# Mutational analysis of a minibinder against a DUF1036 protein

The target was a DUF1036 domain-containing protein from Bacillales. Its binding site comprised strands and adjoining loops, where aromatic and aliphatic side chains lay among charged ones.

Target sequence: MPLHFRNDTGKTIWVAIAYRDDRCTGSKWRKEGWWKIGPRSSKTVYSESAKNKTFSFFAHDEGYNHTWPKRVDAYTELPNHIFDRCWDEPGGERRGMGDFTSHASDYTMELYF

Starting binder, 86 residues: DYAALLGPPGMSPEARRRVFRREAARLFRRLDELEREARATGGRDPANARERRRVVEQLLELYRANNGGDDENELDIRELENYLAQ

Backbone model:
């Protein structure tokens, strides 16, 4: 029932996601990272149902030579270590995240160059 | 004891990863707070410096306890060790 990211590149990528969390103050969103995904591999990044949920994400390869998304919907600071915190909490580099909505309970976002 | 936290027999690899990530995120949040405080005091608070070292030691214990579940840990372990060697 989860959200997955598939790395359809020949490079390692790191993924951060965000989703609504009413327990957070401010925006009511939570941000999490990182999942390191090897070349041509997938990882589950959200273990609950993705059905009718809007997520946001940011991803990069080694050295930030490629980043996703190409169209940014909102900005937040993302640390360079494992994190799980409310969207409005500071710390890290300002990165542009992109929104998507899943209509499936088990959904895969595919990343390529 | 992080070995107990991460590994009752029968815990799925996914559940273990979730527990690991939650605790790592908690410790890194604390470290970030302490580093912000240290910048505010010019690095001159010995209690802050001791607490930062303690948190990094906890992170290292956590990462080592997770060593069979994720190949990416070795580089993170080296970075934490380097922090403590300063």
């Amino acid at each position: 029932m989860p959200l997955h990211f598939r790395n359809d590149t020949g490079k390692t990528i790191w993924v951060a996601i965000a989703y609504r969390d009413d327990r957070c103050t401010g925006s009511k969103w939570r941000k999490e990272g990182w999942w390191k995904i090897g070349p041509r591999s997938s990882k589950t990044v959200y273990s609950e149902s993705a059905k009718n949920k809007t997520f946001s994400f940011f991803a990069h390869d080694e050295g930030y030579n490629h980043t996703w998304p190409k169209r940014v919907d909102a900005y937040t600071e993302l640390p360079n270590h494992i994190f799980d915190r409310c969207w409005d909490e500071p710390g890290g580099e300002r990165r542009g995240m992109g929104d998507f909505t899943s209509h499936a309970s088990d959904y895969t976002m595919e990343l390529y160059f | 004891d992080y070995a107990a936290l991460l590994g009752p027999p029968g815990m799925s690899p996914e559940a273990r990863r979730r527990v690991f990530r939650r605790e790592a995120a908690r410790l890194f949040r604390r470290l970030d707070e302490l580093e912000r405080e240290a910048r505010a005091t010019g690095g001159r608070d010995p209690a802050n410096a001791r607490e930062r070292r303690r948190v990094v030691e906890q992170l290292l214990e956590l990462y080592r306890a997770n060593n069979g579940g994720d190949d990416e840990n070795e580089l993170d372990i080296r970075e934490l060790e380097n922090y403590l060697a300063q």

All structures and binding effects described here were computed, not measured. Target residues are labelled as such throughout, and all other residues belong to the binder.

Helix 2 supplied most of the starting interface. Phe20 and Ala24 rested against target Ile82, Ala25 against target Phe83 and Asp84, and Phe28 against target His81. Arg21 hydrogen-bonded to the target backbone, while Arg29 and Asp32 formed salt bridges with target Glu89 and Arg85, respectively. Each mutant was built from the best design so far, termed the incumbent.

## Mutant 1

Following p.Arg17Ile, p.Phe28Tyr and p.Leu60Met, predicted affinity stayed at about the starting level. Positions 17 (helix 2) and 60 (helix 3) had no persistent target contact before or after. Tyr28 lay against target His81 as phenylalanine had, suggesting that either ring could serve. The starting design remained the incumbent.

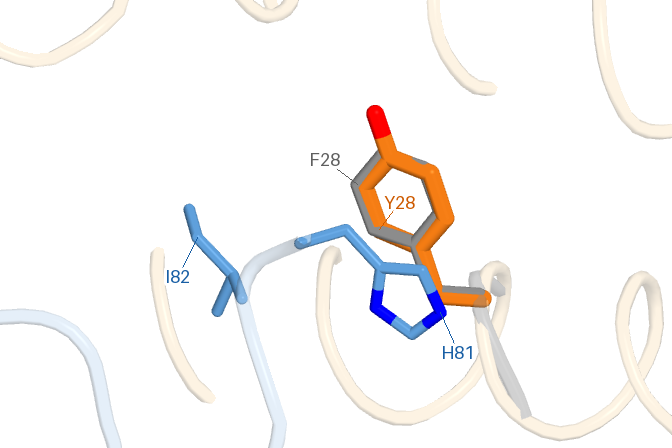
The p.Phe28Tyr site with target His81 and Ile82, showing the old side chain in gray, the new in orange and target residues in blue. These views use one predicted model apiece and draw its polar contacts as dashes; the text counts only contacts that most of the models share.

## Mutant 2

Against the incumbent, p.Arg17Glu and p.Asp76Thr were predicted to yield a better binder. Unlike arginine, Glu17 grazed target Trp35 and Lys43, and its negative charge plausibly suited the lysine. Position 76, in helix 4, stayed off the interface. Elsewhere, Glu72 gained a hydrogen bond to target Trp14, and Arg29 no longer sat near the like charge of target Arg30. Neither mutation was tested alone, and both were carried forward.

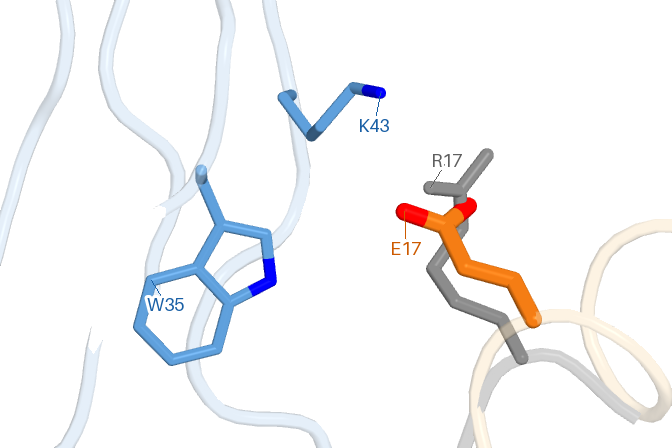
The p.Arg17Glu site with target Trp35 and Lys43.

## Mutant 3

The affinity of the p.Phe28Thr, p.Arg29Gly mutant was estimated to be far lower than the incumbent's. Thr28 still touched target His81 and added hydrogen bonds to it and to the backbone of target Ile82. Gly29, however, lost the salt bridge to target Glu89, and Phe20 parted from target Ile82. These losses, perhaps with glycine's tendency to loosen helices, apparently outweighed the new bonds. The pair was discarded.

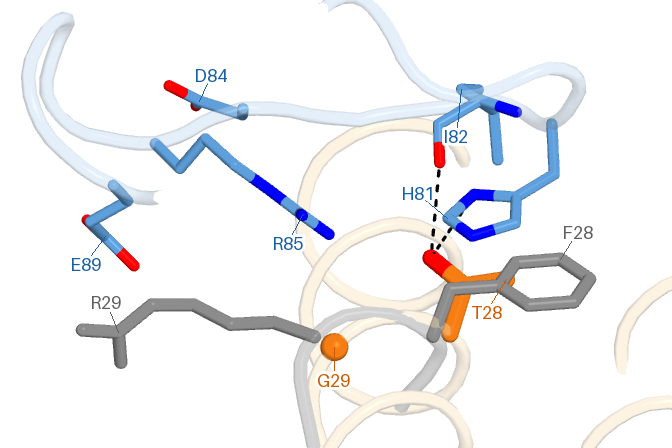
Mutations p.Phe28Thr and p.Arg29Gly with target His81, Ile82, Arg85 and Glu89.

## Mutant 4

After p.Tyr63Leu, p.Asp70Ser and p.Glu72Ile, computed affinity was reduced, and the incumbent stood. Position 63 in helix 3 lost a glancing contact with target Ile82, loop position 70 its salt bridge to target Lys36, and position 72 in helix 4 its hydrogen bond to target Trp14. Removing the carboxylates that engaged this lysine and tryptophan was a likely cause.

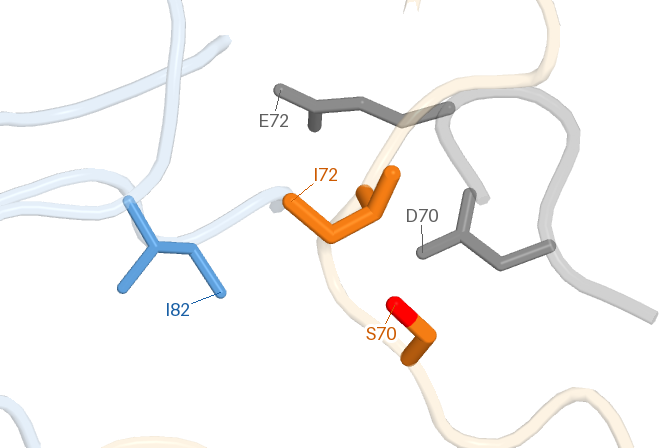
Mutations p.Glu72Ile and p.Asp70Ser with target Ile82, the old binder superposed on the new pose.

## Mutant 5

Once the binder acquired p.Glu33Ala, p.Gly68Asp and p.Asn73Thr, the complex was predicted to be more stable. Glu33 in helix 2 had lain near target Glu89, so alanine may have relieved a repulsion between acids. Consistent with this, Arg29 now packed against that glutamate. Positions 68 (loop) and 73 (helix 4) had no lasting target contact in either form, although their contribution could not be excluded. All three mutations entered the incumbent.

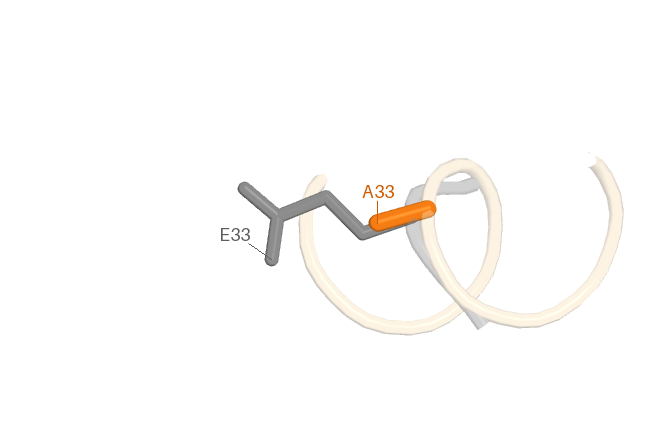
The p.Glu33Ala site, with no target residue near enough to be drawn.

## Mutant 6

Following p.Phe20Trp, p.Ala25Gly and p.Tyr63Thr, predicted affinity decreased sharply relative to the incumbent, which was kept. Trp20 still met target Ile82, whereas Thr63 lost tyrosine's faint contact with it. Gly25 only skimmed target Phe83 and Asp84, where the alanine methyl had fitted. Poorer packing and a more flexible helix were plausible causes, though the bulk of tryptophan may also have mattered.

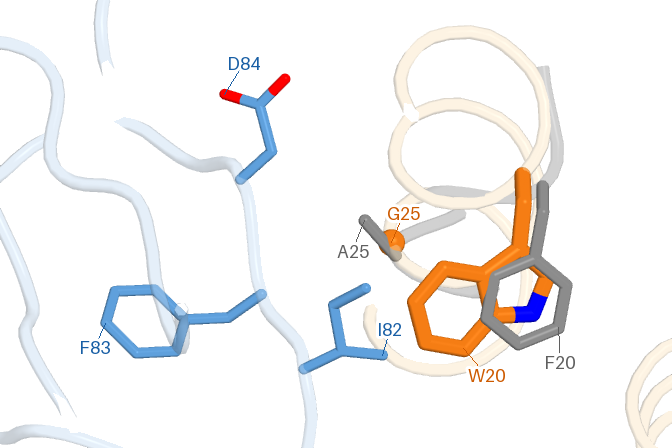
Mutations p.Ala25Gly and p.Phe20Trp with target Ile82, Phe83 and Asp84.

## Mutant 7

Against the incumbent, p.Phe28Ile and p.Glu72Met were predicted to give a poorer binder. Ile28 kept contact with target His81. Met72 exchanged the glutamate's hydrogen bond for packing against target Trp14, Trp34, His60 and Asn80. The binder shifted, separating Ala25 from target Phe83 and Asp84, and Arg21 from the backbone of target Gly33. New salt bridges from Arg36 to target Glu89 and from Asp68 to target Lys36 apparently did not compensate. Neither mutation was retained.

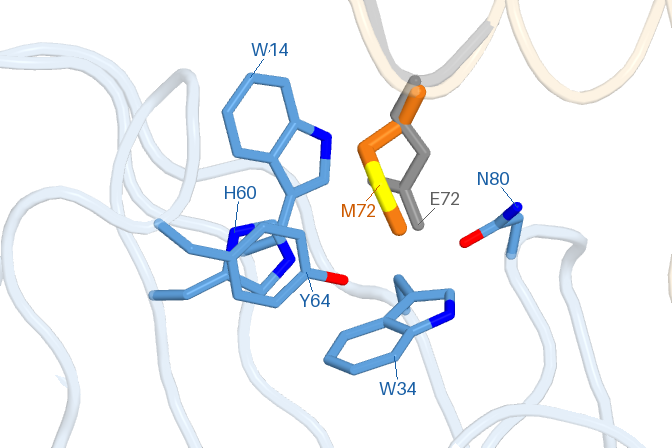
The p.Glu72Met site with target Trp14, Trp34, His60 and Asn80, the old binder superposed on the new pose.

## Mutant 8

The affinity of the p.Glu72Ile, p.Leu75Lys mutant was estimated to lie far below the incumbent's. Ile72 lay against target Trp14 and His60 but could not accept a hydrogen bond through its side chain. Position 75 in helix 4, previously clear of the target, now brushed target Asn80. The pose again moved, Ala25 lost its packing, and Arg29 left target Arg85, suggesting that changes in helix 4 could unseat helix 2. The mutant was set aside.

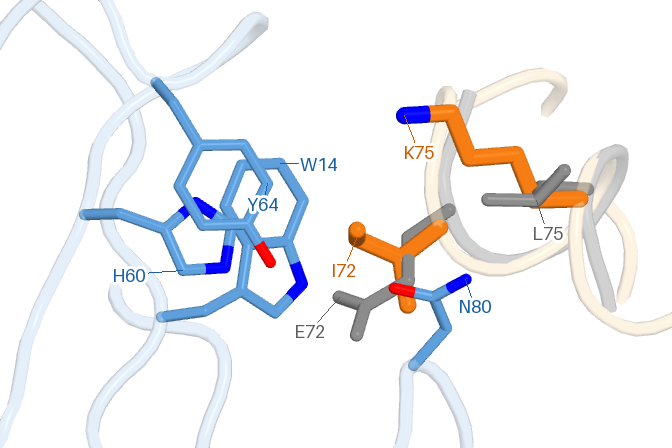
Mutations p.Glu72Ile and p.Leu75Lys with target Trp14, His60 and Asn80, the old binder superposed on the new pose.

## Mutant 9

After p.Ala24Leu and p.Asp70Gln, modelled affinity was greatly reduced. Leu24 still contacted target Ile82 but Phe20 no longer did, as though the larger side chain had crowded it out. Neutral Gln70 lost the salt bridge to target Lys36, and Glu72 paired with that lysine while releasing target Trp14. Either mutation could have been responsible, and neither was kept.

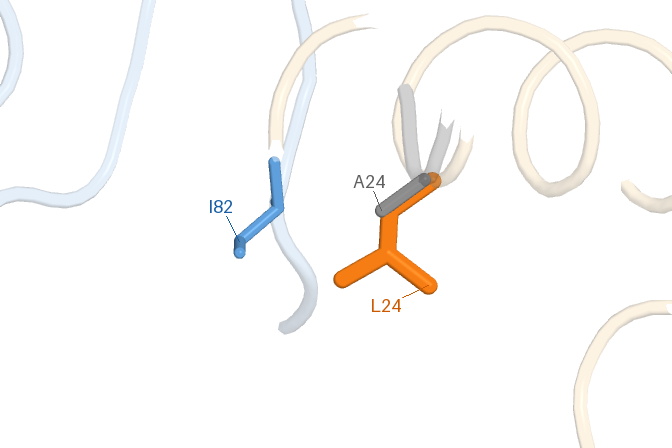
The p.Ala24Leu site with target Ile82.

## Mutant 10

With p.Glu17Val, p.Glu72Arg and p.Thr73Asn, the complex was expected to be far less stable, and the incumbent stood. The binder could not be placed reliably, so its new contacts were unknown. In the incumbent, Glu17 formed a salt bridge with target Lys43, Glu72 bonded to target Trp14, and Thr73 had no regular partner. Removing acids and adding a positive charge near target lysines was plausibly unfavorable.

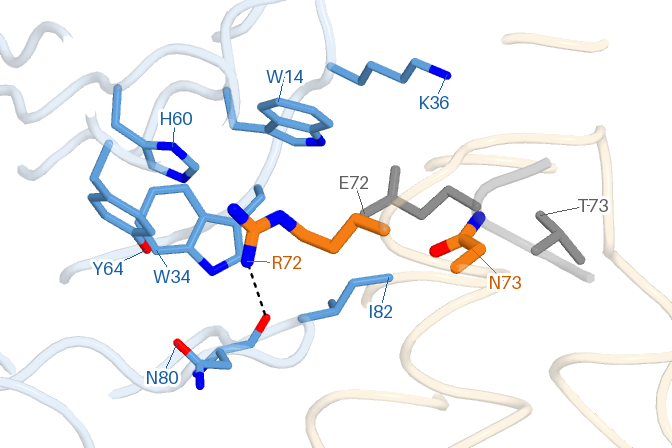
Mutations p.Glu72Arg and p.Thr73Asn with target residues including Trp14, Trp34 and Lys36.

## Mutant 11

Following p.Leu59Val, p.Glu72Ile and p.Thr73Ala, predicted affinity fell steeply from the incumbent's level. Positions 59 (helix 3) and 73 remained outside the interface. Ile72 touched target Trp14 without the former hydrogen bond, and the binder moved, again costing Ala25 its packing. This recurrence pointed to a role for Glu72 in holding the pose, although it was never mutated alone. The mutations were dropped.

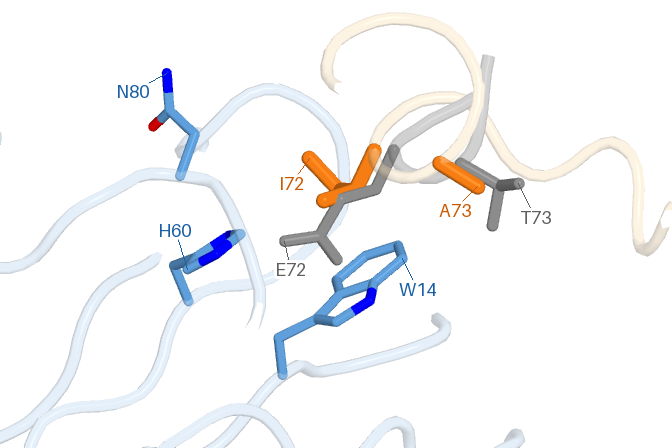
Mutations p.Glu72Ile and p.Thr73Ala with target Trp14, His60 and Asn80, the old binder superposed on the new pose.

## Mutant 12

Against the incumbent, p.Pro8Leu, p.Phe28Tyr and p.Asp32Glu were predicted to produce a much poorer binder. Loop position 8 stayed away from the target, and Tyr28 remained against target His81. Glu32 preserved the aspartate's hydrogen bond to target His81 and salt bridge to target Arg85, but Arg29 stopped packing against target Arg85 and Glu89. Because Tyr28 had seemed tolerable in mutant 1, the longer acid or the missing proline was the likelier cause. None was adopted.

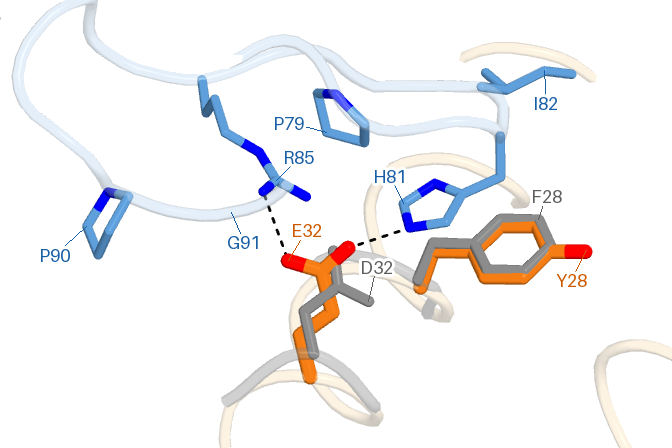
Mutations p.Asp32Glu and p.Phe28Tyr with target His81, Ile82, Arg85 and Pro90.

## Mutant 13

The affinity of the p.Arg29Lys, p.Asp32Val, p.Tyr63Phe mutant was estimated to be much lower than that of the incumbent, which was retained. Lys29 kept the salt bridge to target Glu89 but lacked arginine's packing, and Phe63 grazed target Ile82 as tyrosine had. Nonpolar Val32 forfeited the polar bonds to target His81 and Arg85, probably a substantial part of the loss. Arg36 also ceased to rest against target Pro90.

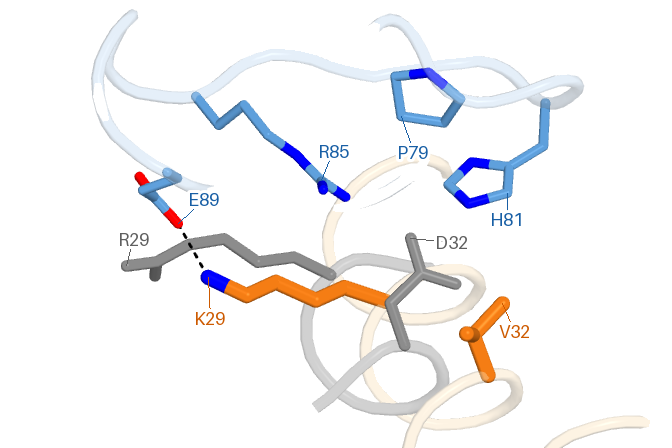
Mutations p.Arg29Lys and p.Asp32Val with target His81, Arg85 and Glu89.

## Mutant 14

After p.Arg21Tyr and p.Phe28Ile, computed affinity was severely reduced, and no trustworthy pose emerged. Arg21 had lain against target Trp35 and hydrogen-bonded to the backbone of target Gly33 and Trp34, an arrangement that tyrosine was unlikely to reproduce without a guanidinium group. Losing the Phe28 ring beside target His81 may have added to the cost. Both mutations were discarded.

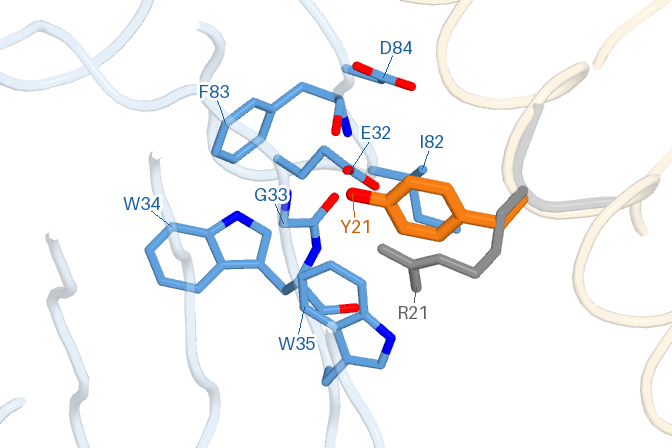
The p.Arg21Tyr site with target Gly33, Trp34 and Trp35, the mutant superposed on the earlier design's pose.

## Mutant 15

Once the binder acquired p.Arg29Lys and p.Asp71Glu, the complex was predicted to be less stable. Lys29 retained contact with target Arg85 and the salt bridge to target Glu89, but no longer packed against the latter. In helix 4, Glu71 lost the aspartate's salt bridge to target Lys36. Both mutations conserved charge, which suggested that side-chain shape also mattered. The incumbent was unchanged.

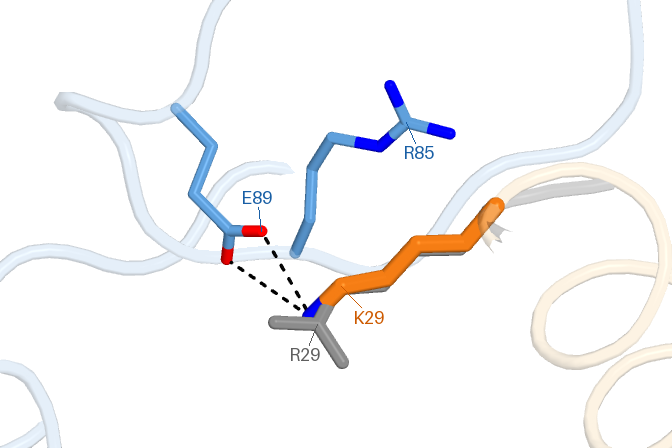
The p.Arg29Lys site with target Arg85 and Glu89.

## Mutant 16

Following p.Asp32Glu and p.Ala49Leu, predicted affinity decreased greatly relative to the incumbent. Position 49 in helix 3 had no sustained target contact before or after. Glu32 again kept its bonds to target His81 and Arg85, while packing was lost between Arg29 and target Arg85 and Glu89, and between Arg36 and target Pro90. The resemblance to mutant 12 suggested that the extra methylene disturbed neighboring contacts. The pair was not kept.

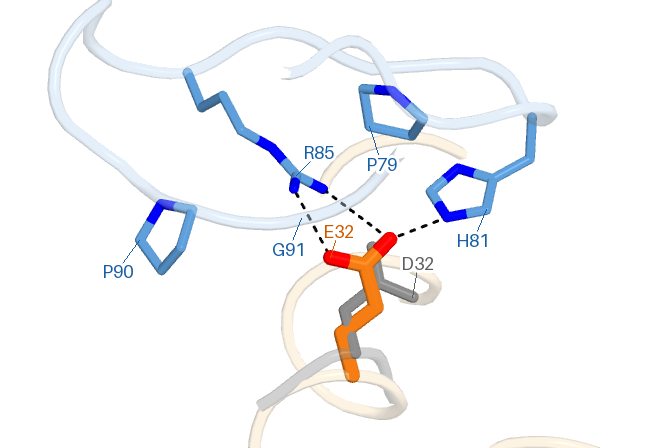
The p.Asp32Glu site with target His81, Arg85 and Pro90.

## Final design and interface preferences

The best design overall was mutant 5, which carried p.Arg17Glu, p.Glu33Ala, p.Gly68Asp, p.Asn73Thr and p.Asp76Thr. It was predicted to bind far better than the starting design, and its interface was modelled with confidence.

Final sequence: DYAALLGPPGMSPEARERVFRREAARLFRRLDALEREARATGGRDPANARERRRVVEQLLELYRANNDGDDETELTIRELENYLAQ

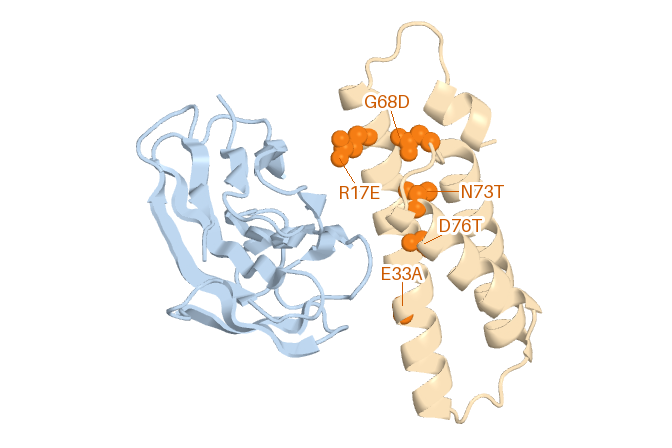
The final complex, with the target in pale blue, the binder in pale orange and side chains differing from the start as orange spheres.

Because mutations always came in groups, preferences at single positions were inferred. Along helix 2, the predictions favored Phe20 and a small Ala24 against target Ile82, Ala25 against target Phe83 and Asp84, and an aromatic residue 28 beside target His81. Around this core they favored Arg21 for the backbone of target Gly33 and Trp34, Arg29 for target Arg85 and Glu89, the short acid Asp32 for target His81 and Arg85, and Arg36 against target Pro90.

At the periphery, the predictions favored Glu17 facing target Lys43, Asp70 and Asp71 facing target Lys36, Glu72 bonded to target Trp14, and a neutral residue 33 near target Glu89. They disfavored designs with glycine in helix 2, added bulk at position 24, or a hydrophobic or basic residue 72. Even charge-conserving exchanges, to lysine at 29 or glutamate at 32 or 71, accompanied weaker predicted binding.